The target was a response regulator from Holdemania, possibly a single domain of it. The site lay mainly along a helix, with a neighbouring strand and loops, and the binder was an antibody Fv.

Target sequence: MMIRVSLIEDSLPEIQRMEEILNRIQHDEKLNLQITVFQDGESFSSIPPHSFDLALLDIQMDKMDETQAAAKIRKQDEDLIIIFISNLAQYPLCNTK

Starting binder: VH: QVQLVQSGAEVKKPGSSVKVSCKASGYTFTDYSIHWVRQAPGQGLEWMGWIYPSSGSRQYNEKFKGRVTITADKSTSTAYMELSSLRSEDTAVYYCARINEYDNYWGQGTTVTVSS VL: DIQMTQSPSSLSASVGDRVTITCKASQNVKKYVAWYQQKPGKAPKSLISSASNLQSGVPSRFSGSGSGTDFTLTISSLQPEDFATYFCQQLDIFPLTFGQGTKVEIK

Binder residues carry H: or L: for the heavy or light chain, target residues have no prefix, and numbering is sequential along each chain. All structures and binding effects described here were computed, not measured.

At the start, the light chain covered L12 and P13 at one end of the helix, while the heavy chain met the polar residues Q16, R17, E19 and N23. Each variant was built on the best design so far, called the baseline, and compared with it.

The first variant was H:S54G/L:L91I. The serine, in CDR-H2, had grazed N23 and Q26, and the leucine, in CDR-L3, had rested against L12. The pair was predicted to strengthen binding and became the baseline. The glycine made no lasting contact, the isoleucine only brushed L12 and P13, and hydrogen bonds to Q16 disappeared, so the contacts did not explain the gain.

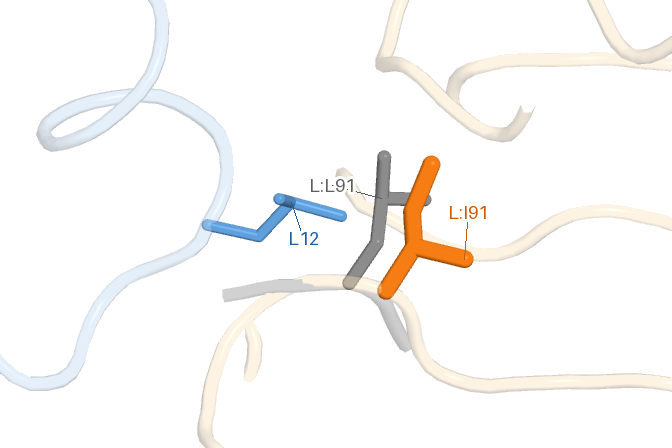
L:L91I is shown beside L12, with the old side chain gray, the new one orange and the target blue. Each close-up shows one of several predicted models, with close polar atoms joined by dashes; only those that persist from model to model count as bonds in the text.

H:H35T/H:G54T replaced a CDR-H1 histidine that lay against L12, along with the new glycine. In this binder, the edits reduced predicted binding. H:T54 reached N23, but H:T35 lost L12, and L:Y32 lost a hydrogen bond to R17. These losses may have outweighed the new packing.

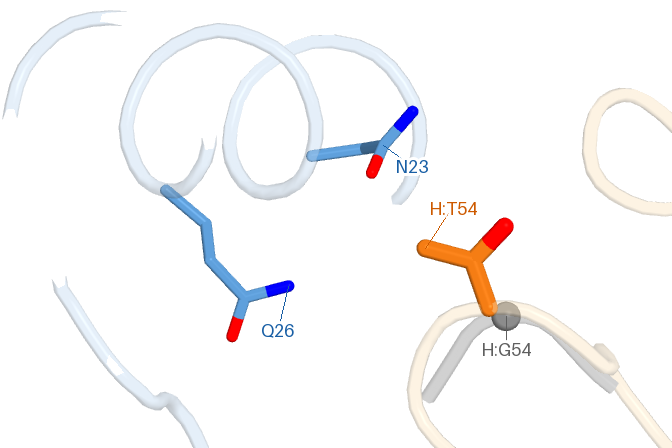
H:G54T is shown with N23 and Q26.

H:S33T added a methyl group to a CDR-H1 serine that had skimmed L12. The edit was computed to be roughly binding-neutral and was set aside. The threonine hydrogen-bonded to Q16 and packed against it, but the added contacts brought no evident benefit.

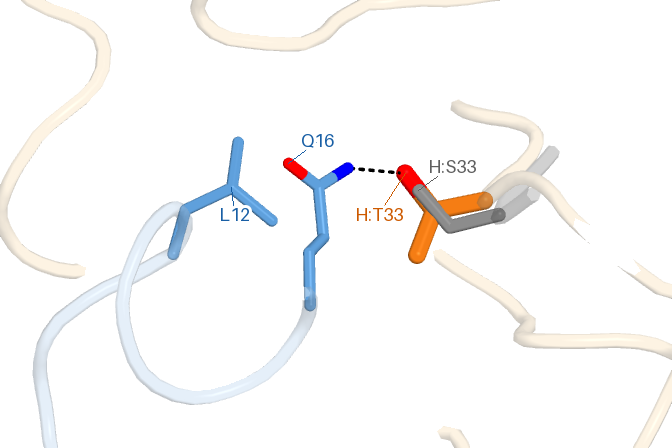
H:S33T is shown with L12 and Q16.

L:F94K replaced a CDR-L3 phenylalanine that covered L12 and I15 and paired its backbone with that of D10. In the model, the binder appeared no better or worse, and the baseline stood. The lysine merely grazed Q39, but H:W50 settled against L12 and H:S33 bonded to Q16, perhaps compensating for the missing ring.

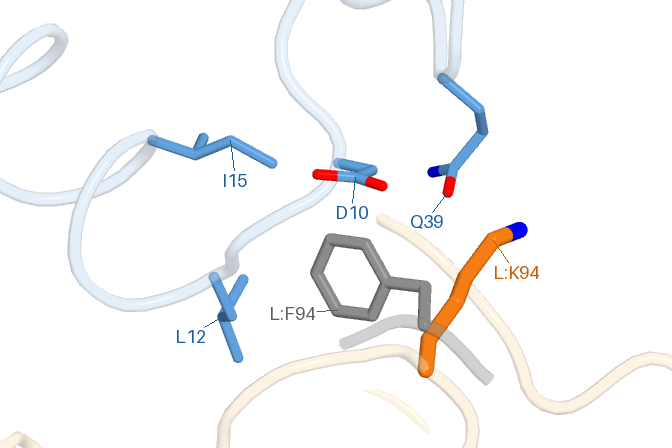
L:F94K is shown with D10, L12, I15 and Q39.

H:W50S/H:Q59W/L:F94L changed the same phenylalanine and two CDR-H2 residues: the tryptophan against I15, and the glutamine that touched Q39 and bonded to the V37 backbone. The predicted outcome was a decline in binding. H:W59 lay against I15 and V37, and L:L94 against Q39, while H:S50 had no stable contact. The relocated tryptophan may have been a poor substitute for the original ring and the glutamine's hydrogen bond.

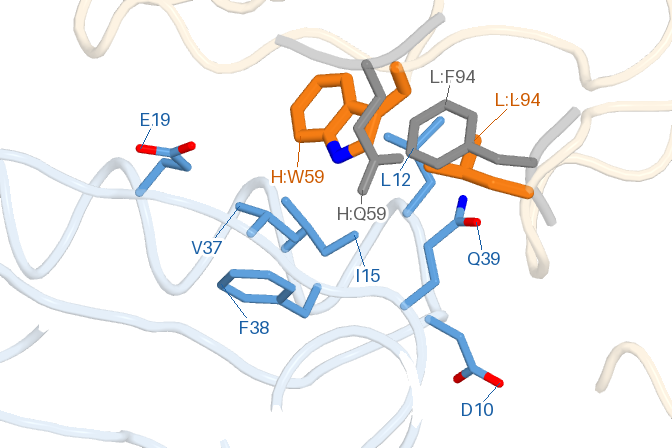
L:F94L and H:Q59W are shown with target residues including I15, V37 and Q39.

L:F94Q put a neutral amide in place of the ring on L12 and I15. It was predicted to strengthen binding and joined the baseline. The glutamine touched D10, L12, I15 and Q39 only lightly, while H:W50 gained L12, H:S57 packed against I35 and H:S33 bonded to Q16. Glutamine may have let neighbouring loops seat better, although lysine had produced some of the same shifts without a gain.

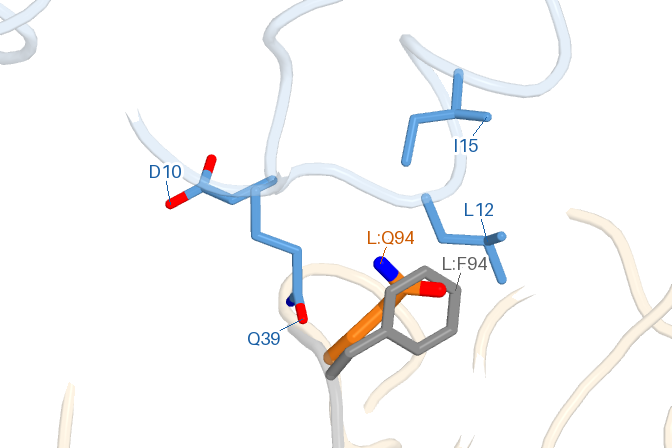
L:F94Q is shown with D10, L12, I15 and Q39.

H:D31P/L:Y32H altered the first CDR of each chain. The aspartate had hydrogen-bonded to N23, and the tyrosine had rested on P13 and bonded to R17. The edits left predicted binding about the same and were not kept. The proline only brushed N23, but the histidine still covered P13, suggesting that a smaller ring could serve there and that those hydrogen bonds were dispensable.

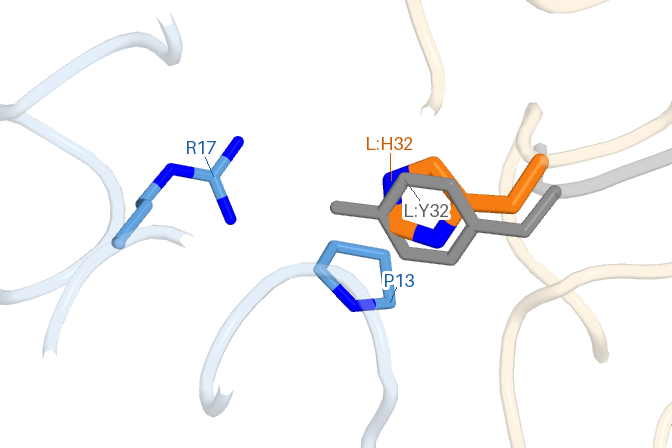
L:Y32H is shown with P13 and R17.

H:E101G removed the CDR-H3 carboxylate that formed a salt bridge with R17. This was a large loss for predicted binding. The glycine scarcely reached Q16, and contacts from H:S33 to Q16, H:H35 to L12 and L:Y32 to R17 also vanished. The charge pair probably anchored the surrounding interface, and glycine's flexibility may have compounded its loss.

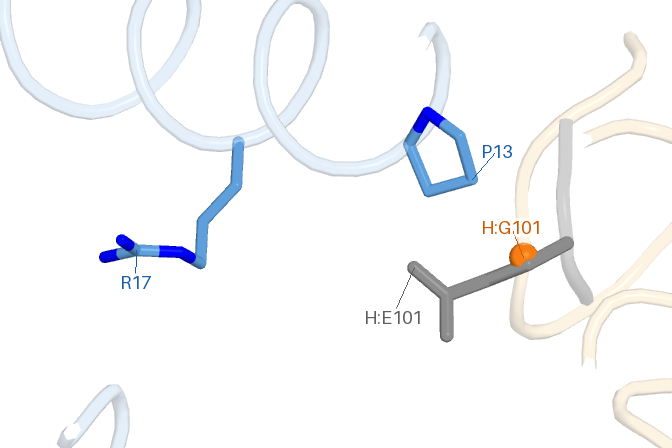
H:E101G is shown with P13 and R17.

H:S33T/H:R58T/H:N104T changed the serine now bonded to Q16, plus residues in CDR-H2 and CDR-H3 that had no persistent target contact. In the model, the variant appeared better at binding, and all three edits entered the baseline. H:T33 kept the Q16 bond, and the other threonines stayed clear of the target. Elsewhere, H:Y32 gained packing against C94 and H:Y52 against N23. An indirect adjustment of the loops was plausible, but no single edit could be credited, and H:S33T alone had been neutral on an earlier baseline.

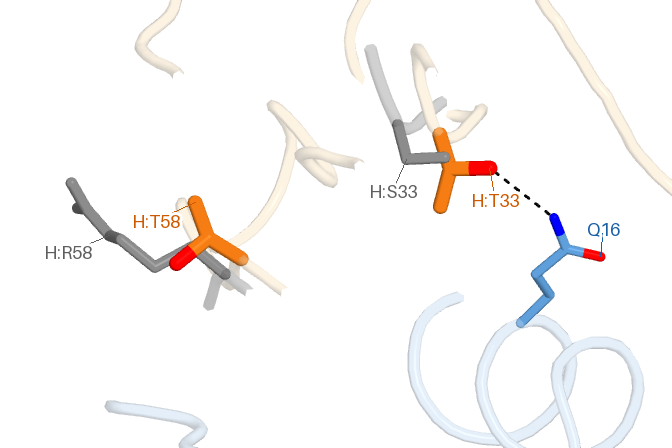
H:S33T and H:R58T are shown with Q16.

H:D103S/L:L96A replaced a CDR-H3 aspartate without a regular target partner and a CDR-L3 leucine lying against L12. The predicted outcome was a steep decline in binding. Neither new residue held contact with the target, and H:Y52 lost a hydrogen bond to N23. Removing hydrophobic cover from L12 was a likely cause, though the aspartate might also have supported its own loop.

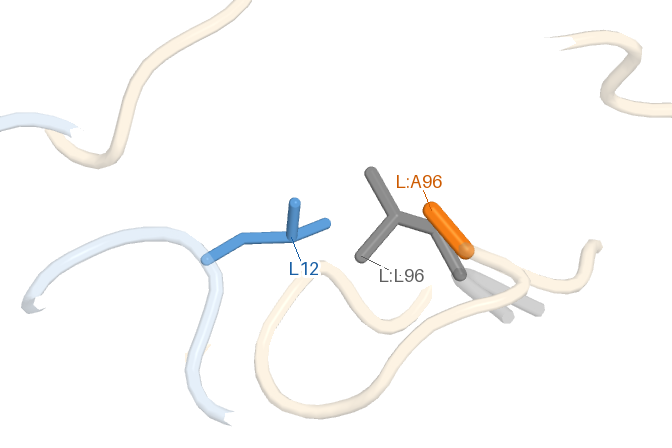
L:L96A is shown with L12.

H:D31W/H:T33N enlarged two CDR-H1 residues, the aspartate that now lay against C94 and the threonine bonded to Q16. The pair was predicted to weaken binding. The tryptophan only grazed N23, the asparagine failed to keep the Q16 bond, and CDR-H2 lost hydrogen bonds to E19 and N23. The extra bulk may have displaced both loops from the helix.

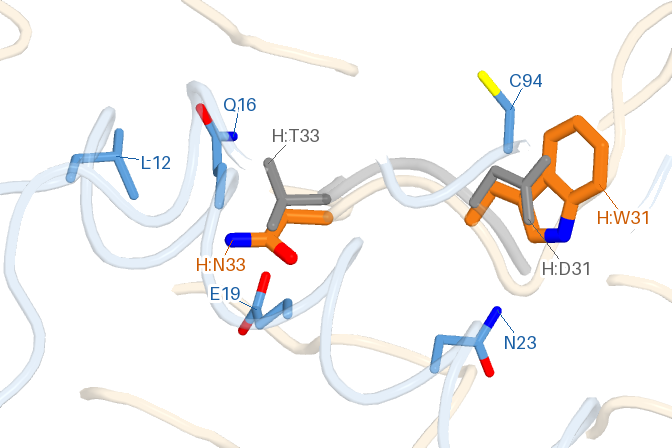
H:T33N and H:D31W are shown with L12, Q16, E19, N23 and C94.

In H:Y52R/H:S57N/H:Y102A, the CDR-H2 tyrosine had spanned E19 and N23 and bonded to the latter, the serine had bonded to E19, and the CDR-H3 tyrosine had brushed P92. The edits reduced modelled binding. H:R52 formed a salt bridge with E19, H:N57 bonded to the I35 backbone, and H:A102 made no lasting contact. However, E19 lost its hydrogen bonds from H:S55 and H:S57, so the new charge pair may have displaced a better-fitting arrangement of hydroxyls.

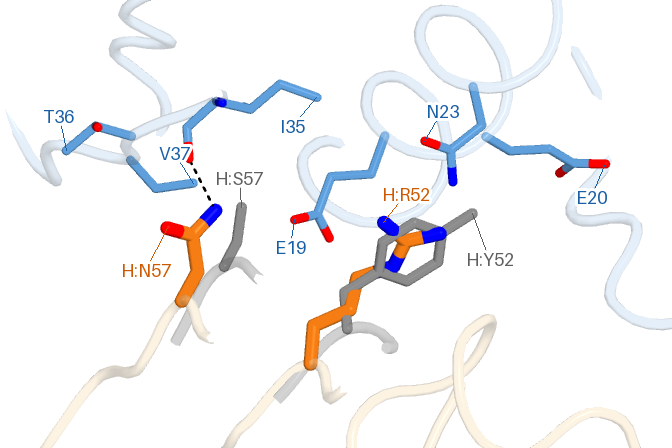
H:Y52R and H:S57N are shown with target residues including E19, N23 and I35.

H:E101Y exchanged the salt-bridge partner of R17 for an aromatic residue. This was a loss for predicted binding. The tyrosine packed against P13 and R17 but offered no negative charge. Together with the glycine variant, this suggested that R17 was better served by a carboxylate than by packing alone.

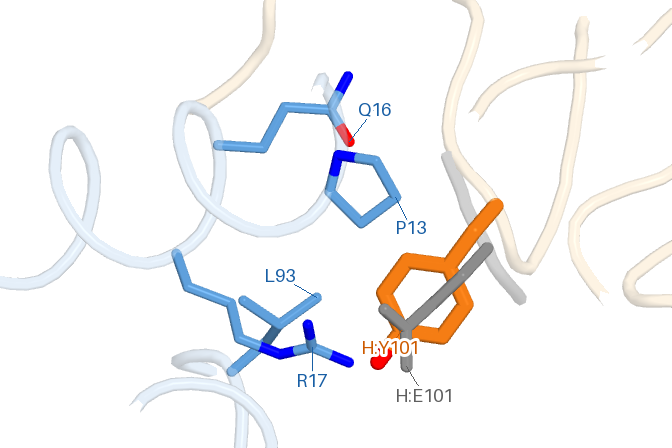
H:E101Y is shown with P13, Q16, R17 and L93.

H:N100D/H:Y102D/L:Y32P replaced CDR-H3 residues that lightly touched Q16 and P92, respectively, and the light-chain ring on P13. In the model, the binder appeared worse at binding the target. H:D100 still only skimmed Q16, H:D102 had no stable contact, and the proline hardly met P13. The added acids found no salt bridge, and thinner packing on P13 probably contributed.

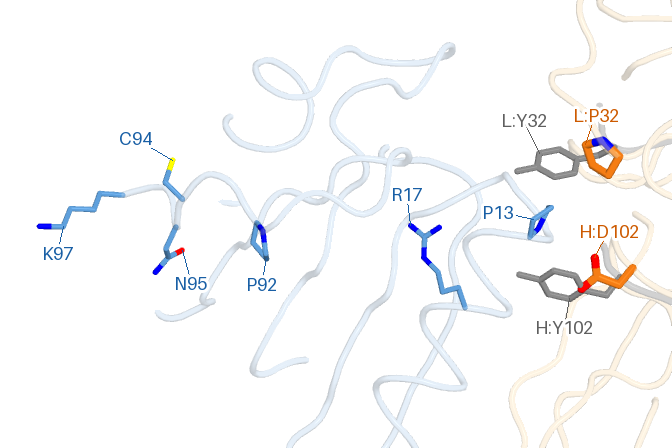
H:Y102D and L:Y32P are shown with target residues including P13, R17 and P92.

H:I99Q/H:Y102W changed the CDR-H3 isoleucine whose backbone bonded to Q16 and the tyrosine near P92. The computed outcome was a decline in binding. H:Q99 kept the backbone bond, but the tryptophan found no regular partner, and H:H35 lost L12, H:Y32 lost C94 and L:Q94 lost a backbone bond to D10. Such scattered losses suggested a shift in how the Fv sat on the target.

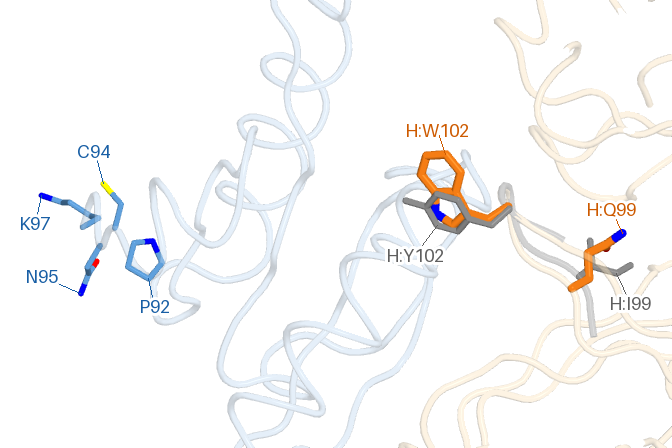
H:Y102W and H:I99Q are shown with P92, C94, N95 and K97.

The best design overall carried H:S33T/H:S54G/H:R58T/H:N104T and L:L91I/L:F94Q. It was predicted to bind far better than the starting Fv, with moderate confidence in its modelled interface.

Final binder: VH: QVQLVQSGAEVKKPGSSVKVSCKASGYTFTDYTIHWVRQAPGQGLEWMGWIYPGSGSTQYNEKFKGRVTITADKSTSTAYMELSSLRSEDTAVYYCARINEYDTYWGQGTTVTVSS VL: DIQMTQSPSSLSASVGDRVTITCKASQNVKKYVAWYQQKPGKAPKSLISSASNLQSGVPSRFSGSGSGTDFTLTISSLQPEDFATYFCQQIDIQPLTFGQGTKVEIK

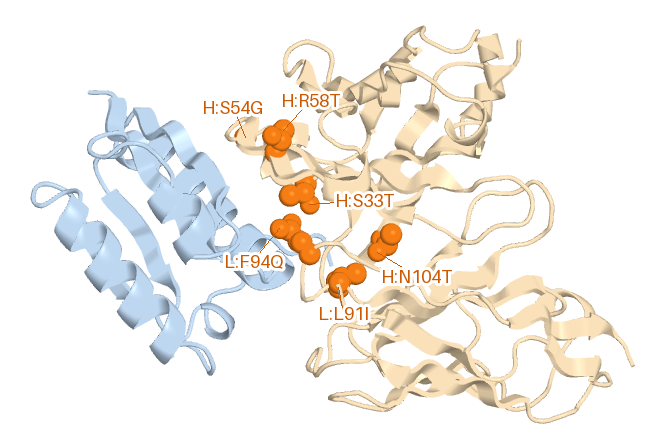
The final complex is shown with the target pale blue, the binder pale orange and side chains that differ from the start as orange spheres.

The predictions favored an acid at H:E101 opposite R17, the preference most clearly isolated by single edits. They also favored packing around L12 and I15 from L:L96, H:H35 and H:W50, and a ring at L:Y32 against P13, although this evidence came from combined edits. Along the polar stretch of the helix, the preferred design used small hydroxyl side chains, H:T33 for Q16 and H:S55 and H:S57 for E19, with aromatic H:Y52 spanning E19 and N23. Hydrogen bonds from L:D92 to S11 and the L12 backbone, and from H:Q59 to the V37 backbone, held the edges, and L:Q94 did better near D10 and Q39 than phenylalanine or lysine.

The predictions disfavored removing the acid facing R17, along with variants that shortened the side chains around L12, added bulk to CDR-H1 or traded away the hydroxyls at E19. Predicted gains came with those contacts preserved and their neighbours edited, often to residues that touched the target lightly or not at all.